User: The target is a PqqD family protein from Nocardioides.

Target sequence: MTALARRTSVLHVGDAARVVLLDLDDAAHPPRILTGPAAEIWAAVDGRRSLADVTQEVAEAFGAPVDEVADDVSAFVATLLREGLLQEVA

Starting nanobody sequence: QVQLQESGGGLVQAGGSLRLSCAASGGTRKIKDMAWFRQAPGKAREFAAGIDWRDGSTDYEDSVKGRFTISRDNAKNTMYLQMNSLKPEDTAVYYCAAKMKFAFNDGFDESNFSYWGKGTQVTVSS

Backbone model:
Amino acid sequence: MTALARRTSVLHVGDAARVVLLDLDDAAHPPRILTGPAAEIWAAVDGRRSLADVTQEVAEAFGAPVDEVADDVSAFVATLLREGLLQEVA
Amino acid sequence: QVQLQESGGGLVQAGGSLRLSCAASGGTRKIKDMAWFRQAPGKAREFAAGIDWRDGSTDYEDSVKGRFTISRDNAKNTMYLQMNSLKPEDTAVYYCAAKMKFAFNDGFDESNFSYWGKGTQVTVSS
């Protein structure tokens, strides 16, 4: 099972309600802002949780069944991976 | 999941008015913001007007401020753009777009919008 981690080049300031991200490896891009359930996703990634674990944490924080948010969490995690803000770790 | 359908475009004389509509269907409870973008011939698509789907707060690009009014009808899951005092430079394809709650919230940059309509042509003749 693959765990998700924040990339070390990404500075972050904030909390589970609102976080600002700045990728030092992509300094030309303006900072990214996450709020609501998107910020909850970032907060749940700790280098040990799989996508399934992150989805469970976000579902609990959002107050919804896992199946209601699973596709949304999966899609946004894929976006974070594609943009190099997260990475997969063994 | 979310499908967006624009309507209301057409040909209008300068100084005239049009009202665009965007009907949203599918997972609309997960929408954070809705917006109108426009793309003039030979130019990049740019933000025109946006509305927070929960609290109704609005934002406008400077060139349309005071002339365009964005609004919504929650019962119909429909967003509107009332365009008054139209100018030839308003000629463009107008796109309805949705930003989901599970997305970046960097304002109205188009990369933050996951669902798009096919666009409706607005042509303003002098």
């Amino acid at each position: 099972m693959t765990a998700l981690a924040r990339r070390t080049s990404v500075l972050h300031v904030g909390d589970a309600a609102r976080v600002v991200l700045l990728d030092l490896d992509d300094a030309a891009h303006p900072p990214r802002i996450l709020t609501g359930p998107a910020a909850e996703i970032w907060a749940a990634v700790d280098g040990r949780r799989s996508l399934a674990d992150v989805t469970q944490e976000v579902a609990e924080a959002f107050g919804a069944p896992v199946d209601e948010v699973a596709d949304d969490v999966s899609a946004f995690v894929a976006t974070l991976l594609r943009e190099g803000l997260l990475q997969e770790v063994a | 999941q979310v499908q967006l359908q624009e309507s209301g475009g057409g040909l209008v004389q300068a100084g005239g008015s049009l009202r665009l509509s965007c009907a949203a269907s599918g997972g609309t409870r997960k929408i954070k913001d809705m917006a109108w973008f426009r793309q003039a011939p030979g130019k990049a698509r740019e933000f025109a007007a946006g509305i927070d789907w929960r609290d109704g707060s609005t934002d406008y690009e400077d060139s349309v401020k005071g002339r365009f009014t964005i609004s919504r009808d929650n019962a119909k899951n429909t967003m509107y753009l009332q365009m008054n005092s139209l100018k030839p430079e308003d000629t463009a394809v107008y796109y309805c777009a949705a930003k989901m709650k599970f997305a970046f919230n960097d304002g109205f940059d188009e990369s933050n919008f996951s669902y798009w309509g096919k666009g409706t042509q607005v042509t303003v003749s002098s």

Advisor: Every structure and every effect on binding here comes from computed models of the complex, not from measurement.

User: The first step pairs K101L with F104Y in the binder's CDR3 loop. K101 rests on target P37, and F104 sits among target R32, L34, F76, T79, L80, E83 and L85. What happens?

Advisor: The pair is predicted to strengthen binding and becomes the template, the design that further mutations build on. L101 keeps target P37 and adds F62, while Y104 keeps the old ring's contacts and hydrogen bonds to target E83. Binder D106 and N112 lose their links to target R32. Either the added nonpolar packing or the hydrogen bond could explain the gain.

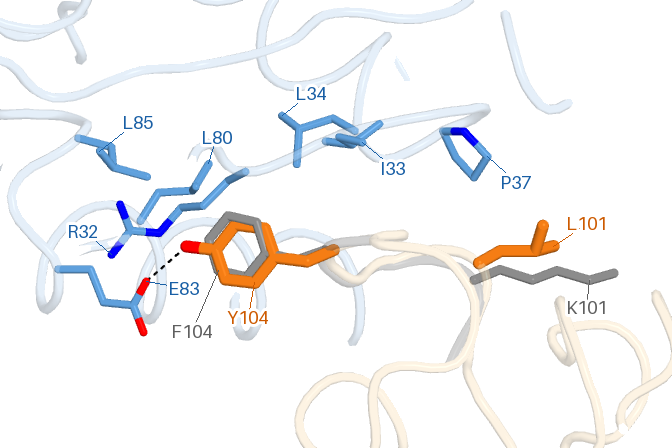
K101L and F104Y, with old side chains gray, new ones orange and target residues, including P37, L34 and E83, blue. Only one of the repeated predictions is pictured each time, with dashes for its possible hydrogen bonds; the description keeps to bonds found in a majority of the models.

User: What about F102L with Y104I? F102 lies against target P37, I41, V69, D72 and V73, and Y104 bridges the target strand at L34 and the helix at L80.

Advisor: This ranks far worse than the template, which stays. The model cannot place the binder with confidence. Both replacements are hydrophobic, so ring size and shape may matter, but this step cannot separate the two mutations.

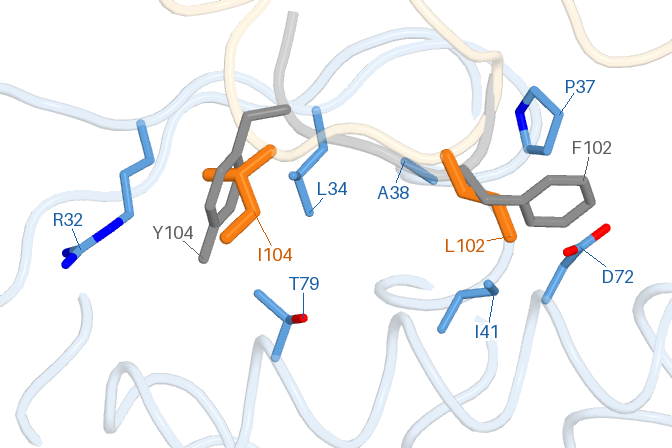
F102L and Y104I near target L34, P37, I41 and T79.

User: And L101Y with A103R? L101 touches target P37 and F62, while A103 only grazes target A38 and F76.

Advisor: Predicted binding is much weaker, and neither mutation is kept. No reliable complex emerges. One or both larger side chains may crowd the loop where it meets the target.

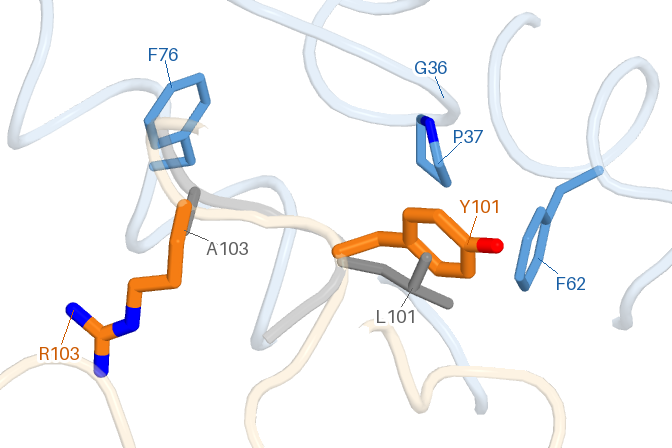
L101Y and A103R beside target P37, F62 and F76.

User: What does Y104I do alone? The tyrosine nestles against target L34, F76 and L80 and hydrogen bonds to E83.

Advisor: It scores far below the template. The binder's position becomes uncertain even with F102 intact. A short, branched isoleucine probably cannot fill the space between strand and helix as a flat ring does.

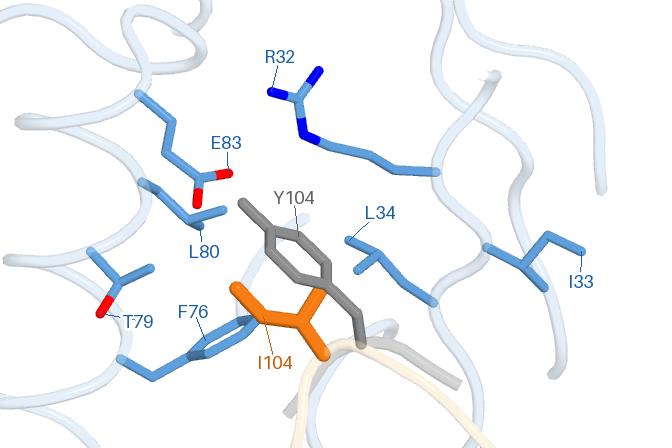
Y104I among target L34, F76, L80 and E83.

User: In the binder's CDR1 loop, R29 forms a salt bridge with target E68. How does R29W fare?

Advisor: The variant is predicted to bind more weakly, so R29 stays. W29 leans on target V69, but the salt bridge is gone and binder L101 loses target F62. The new packing apparently does not repay those losses.

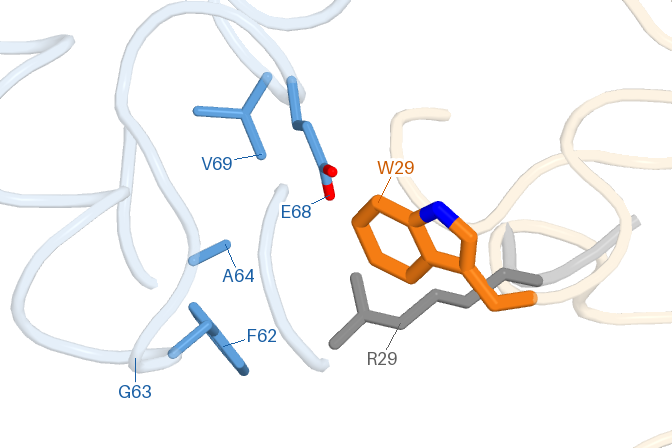
R29W near target F62, E68 and V69.

User: How about Y104S, at the ring lying between target L34 and the helix carrying F76, L80 and E83?

Advisor: By the model, this design is far less likely to bind, and it is set aside. There is no dependable placement to inspect. Serine keeps a hydroxyl, but is presumably too short to reach target E83 or replace the ring's packing.

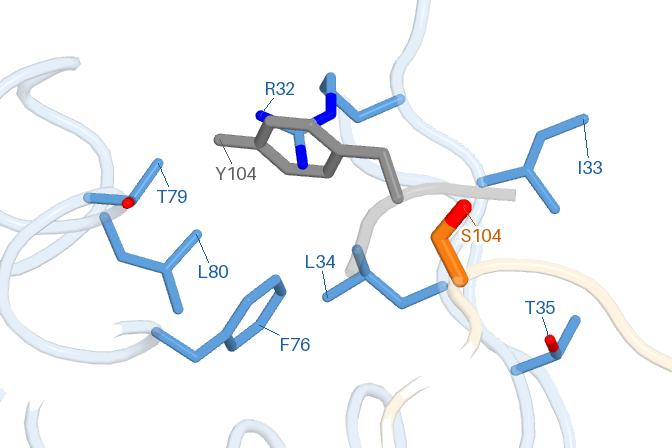
Y104S with target L34, F76, T79 and L80.

User: And Y104F, which removes the hydroxyl that bonds to target E83?

Advisor: It ranks about level with the template, which keeps Y104. F104 has the same packing partners without the hydrogen bond, and binder D106 regains its packing and salt bridge with target R32. The aromatic ring therefore seems to be what matters. Since this variant differs from the start only by K101L, that mutation probably supplies most of the first step's gain.

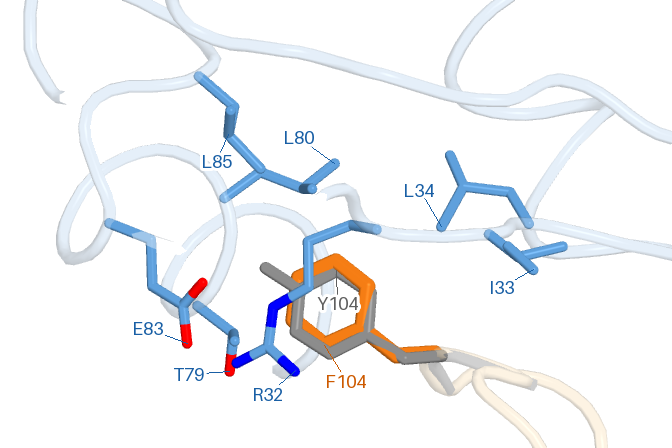
Y104F among target R32, L34, L80 and E83.

User: Next comes K30M with N105F. K30 touches target E68 and D72, bonding to the backbone of the first and forming a salt bridge with the second. N105 pairs backbones with target I33, and both touches and hydrogen bonds to target T35.

Advisor: Together they are predicted to weaken binding and are dropped. M30 trades the polar links for contact with target F62 and V69. F105 keeps the backbone pairing and lies against target I33 and T35, but loses the T35 hydrogen bond. Although binder F102 adds target V58 and F76, the lost polar interactions at either site may outweigh the extra packing.

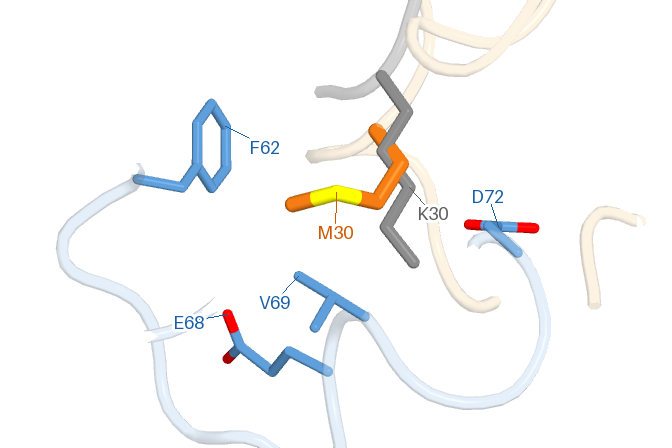
K30M beside target F62, E68, V69 and D72.

User: What of L101G with F102D? L101 covers target P37 and F62, and F102 reaches target P37, I41, V69, D72 and V73.

Advisor: The design ranks far below the template. The model finds no convincing way to dock it. Glycine removes a side chain and loosens the loop, while aspartate brings negative charge to a largely nonpolar patch beside target D72. Either could be responsible.

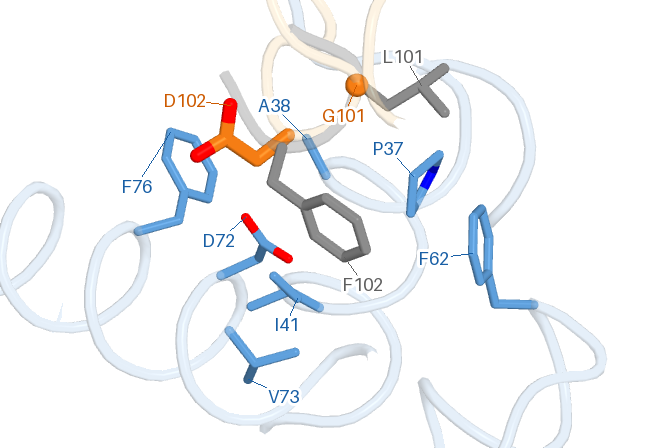
L101G and F102D laid onto the earlier design's pose, near target P37, I41, F62 and D72.

User: What if K30M comes alone, replacing the lysine that holds target D72 and the E68 backbone?

Advisor: Weaker binding is predicted, so K30 remains. M30 touches target F62, E68 and V69, and binder F102 picks up target V58. Methionine cannot reproduce the lysine's salt bridge or hydrogen bond, which likely explains the drop.

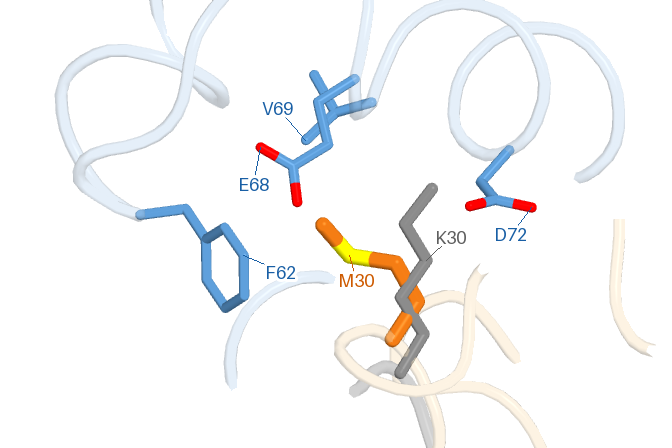
K30M alone, with target F62, E68, V69 and D72.

User: Now R29T with N105S. R29 pairs with the charge of target E68, and N105 hydrogen bonds to target I33 and T35.

Advisor: This combination scores far below the template and is discarded. Its arrangement on the target is unresolved. Threonine cannot form the salt bridge and serine may fall short of target T35, but the share of each is unknown.

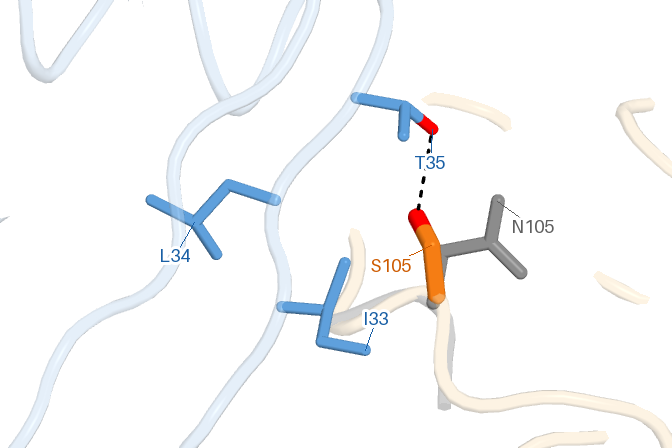
N105S beside target I33, L34 and T35.

User: How does K30F compare, putting a ring in place of the lysine bonded to target E68 and D72?

Advisor: It ranks worse, leaving the template unchanged. F30 spreads over target P37, F62, A64, E68 and V69. Binder R29 and Y115 gain hydrogen bonds to the target's F62 backbone and D72, respectively. Binder N105 gains packing on target I33 but loses its T35 bond, and binder L101 loses target F62. As with methionine, broader nonpolar contact seems a poor exchange for lysine's polar links.

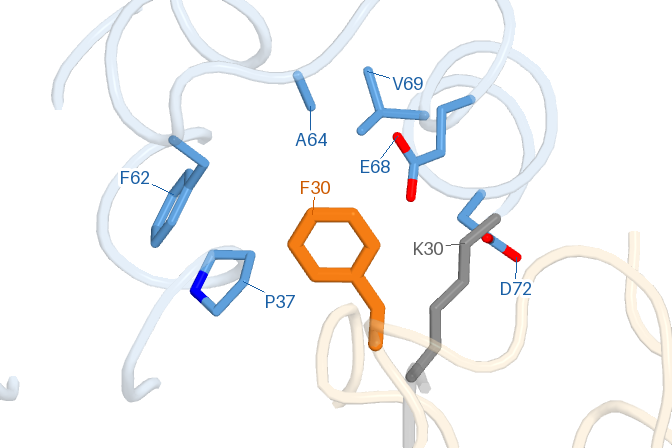
K30F among target P37, F62, E68 and V69.

User: What does A103W do? The alanine makes only slight contact with target A38 and F76.

Advisor: The mutation is predicted to weaken binding greatly, so A103 stays. No trustworthy complex is found. Taken with the pair containing A103R, this suggests there is little room here.

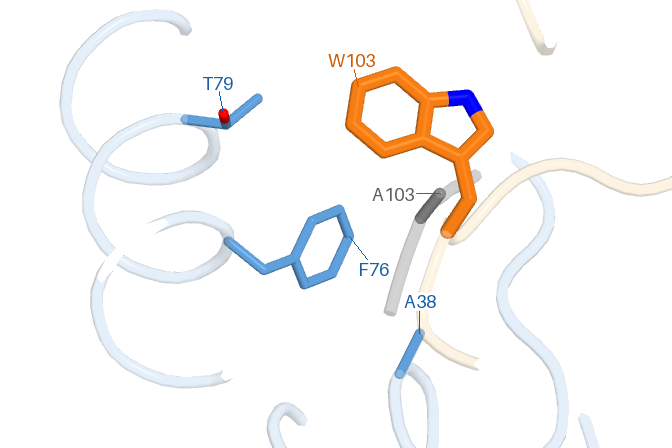
A103W laid onto the earlier design's pose, near target A38, F76 and T79.

User: And D106Y? In the template, this CDR3 aspartate hydrogen bonds to the backbone of target I33.

Advisor: The variant is predicted to bind more tightly and becomes the template. Y106 gives up that hydrogen bond and lies against target R32 and I33. A broad ring can cover both arginine's long side chain and the neighbouring isoleucine, which plausibly suits this strand better.

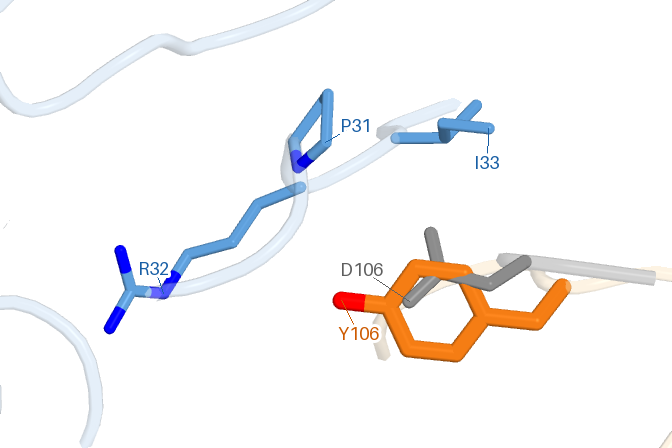
D106Y beside target P31, R32 and I33.

User: What about K99L with Y104I? Binder K99 has no consistent target contact, while Y104 touches target R32, L34, F76, T79, L80 and E83.

Advisor: The pair ranks far worse and is not carried forward. The binder has no well-defined placement. Y104I does similar harm alone on the previous template, so it may suffice here, and the effect of K99L remains unknown.

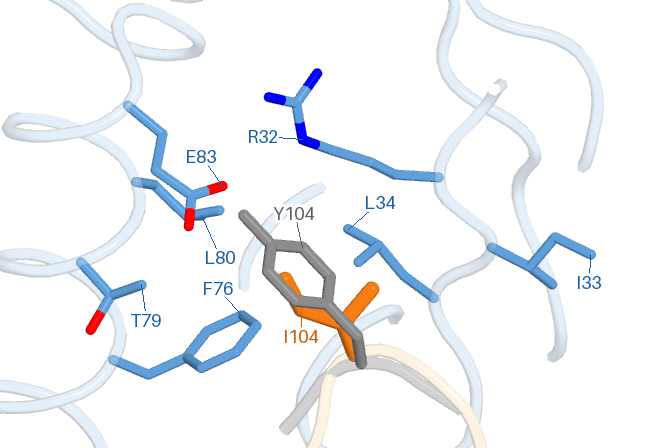
Y104I among target R32, L34, F76 and E83.

User: How does Y106I fare, replacing the ring that rests on target R32 and I33?

Advisor: Much weaker binding is predicted, and Y106 is retained. I106 merely brushes target P31 and I33 and no longer covers R32. Hydrophobicity alone seems insufficient without tyrosine's reach and flat face.

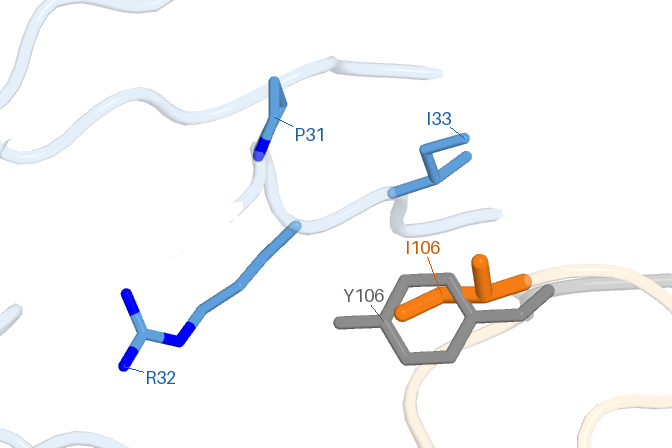
Y106I near target P31, R32 and I33.

User: Binder K32, in CDR1, hardly reaches target T35. What happens with K32Y?

Advisor: It scores far below the template and is left out. Y32 touches and hydrogen bonds to target T35, and binder F102 regains a contact with target I41 that the current template lacks. These added contacts do not explain the drop.

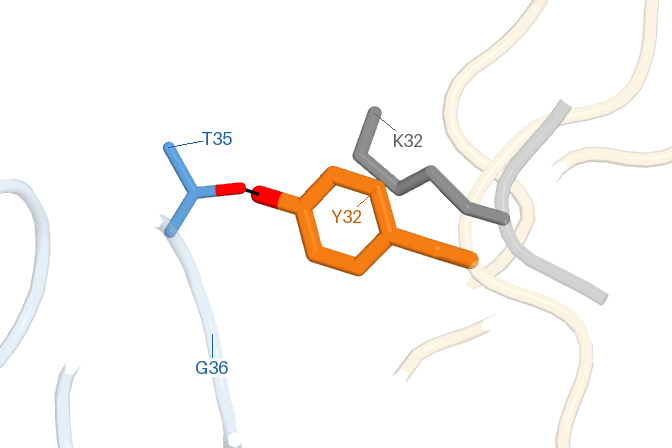
K32Y beside target T35 and G36.

User: And K32T, a smaller side chain for the same lysine that skims target T35?

Advisor: The model makes this design far less likely to bind, so K32 stays. It yields no secure placement. With both a large and a small replacement faring poorly, lysine may contribute through charge or loop shape, though its slight contact cannot establish that.

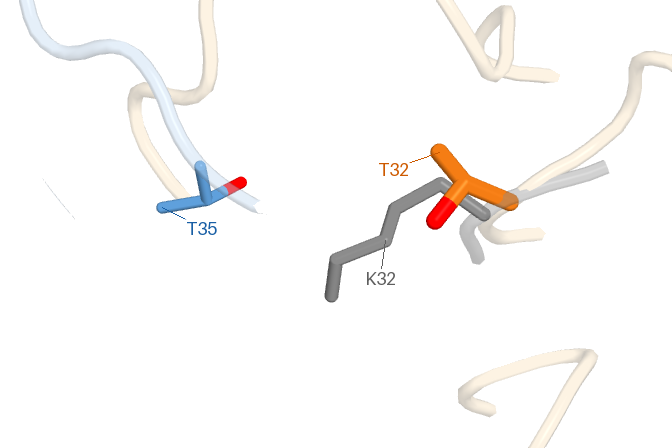
K32T next to target T35.

User: What about F102N? In this template the ring sits against target P37, V69, D72 and V73.

Advisor: The variant is predicted to bind much more weakly and is not kept. The model cannot settle on a complex. A small polar amide is probably a poor match for the proline and valines that the ring covers.

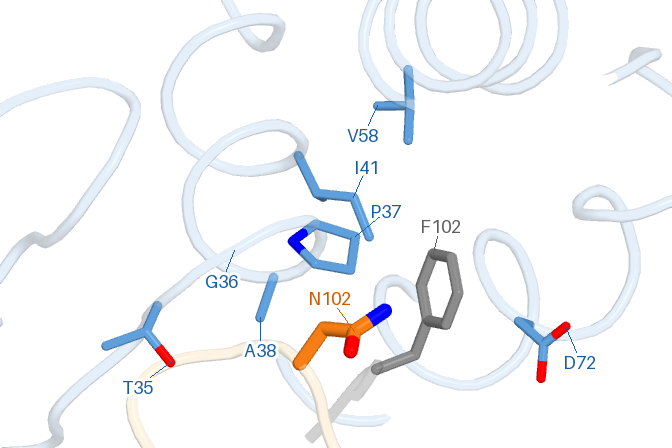
F102N laid onto the earlier design's pose, near target P37, I41, V58 and D72.

User: Which design comes out best overall, and what does this target want from a binder?

Advisor: The best carries K101L, F104Y and D106Y. It ranks far above the starting nanobody, and its interface is predicted with confidence.

Final sequence: QVQLQESGGGLVQAGGSLRLSCAASGGTRKIKDMAWFRQAPGKAREFAAGIDWRDGSTDYEDSVKGRFTISRDNAKNTMYLQMNSLKPEDTAVYYCAAKMLFAYNYGFDESNFSYWGKGTQVTVSS

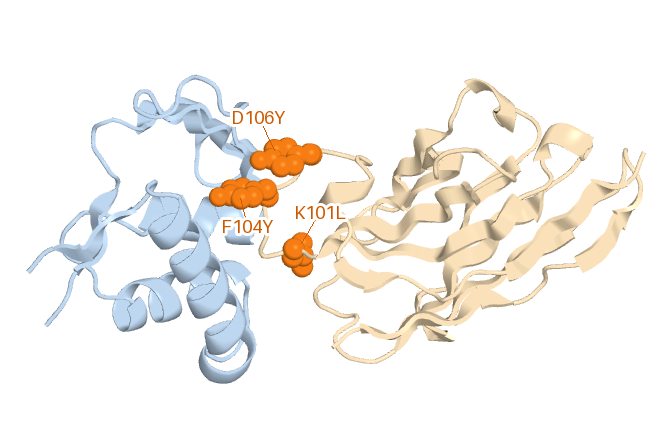
The whole final complex, with the target pale blue, the binder pale orange and the side chains of L101, Y104 and Y106 as orange spheres.

The predictions favor a CDR3 rich in nonpolar and aromatic side chains. Leucine at 101 covers target P37 and F62, and phenylalanine at 102 meets target P37, V69 and V73. Tyrosine or phenylalanine at 104 fits between the target's strand and helix, and tyrosine at 106 lies over target R32 and I33.

Around that core, they favor keeping the polar links: binder R29 and K30 facing the acidic target E68 and D72, and binder N105 bonding to target I33 and T35, although N105 is only changed in pairs. They also favor a small residue at binder 103 and lysine at binder 32. They argue against replacing the rings at 102, 104 or 106 with smaller nonaromatic side chains, adding bulk at 103, or trading CDR1's positive charges for extra hydrophobic contact.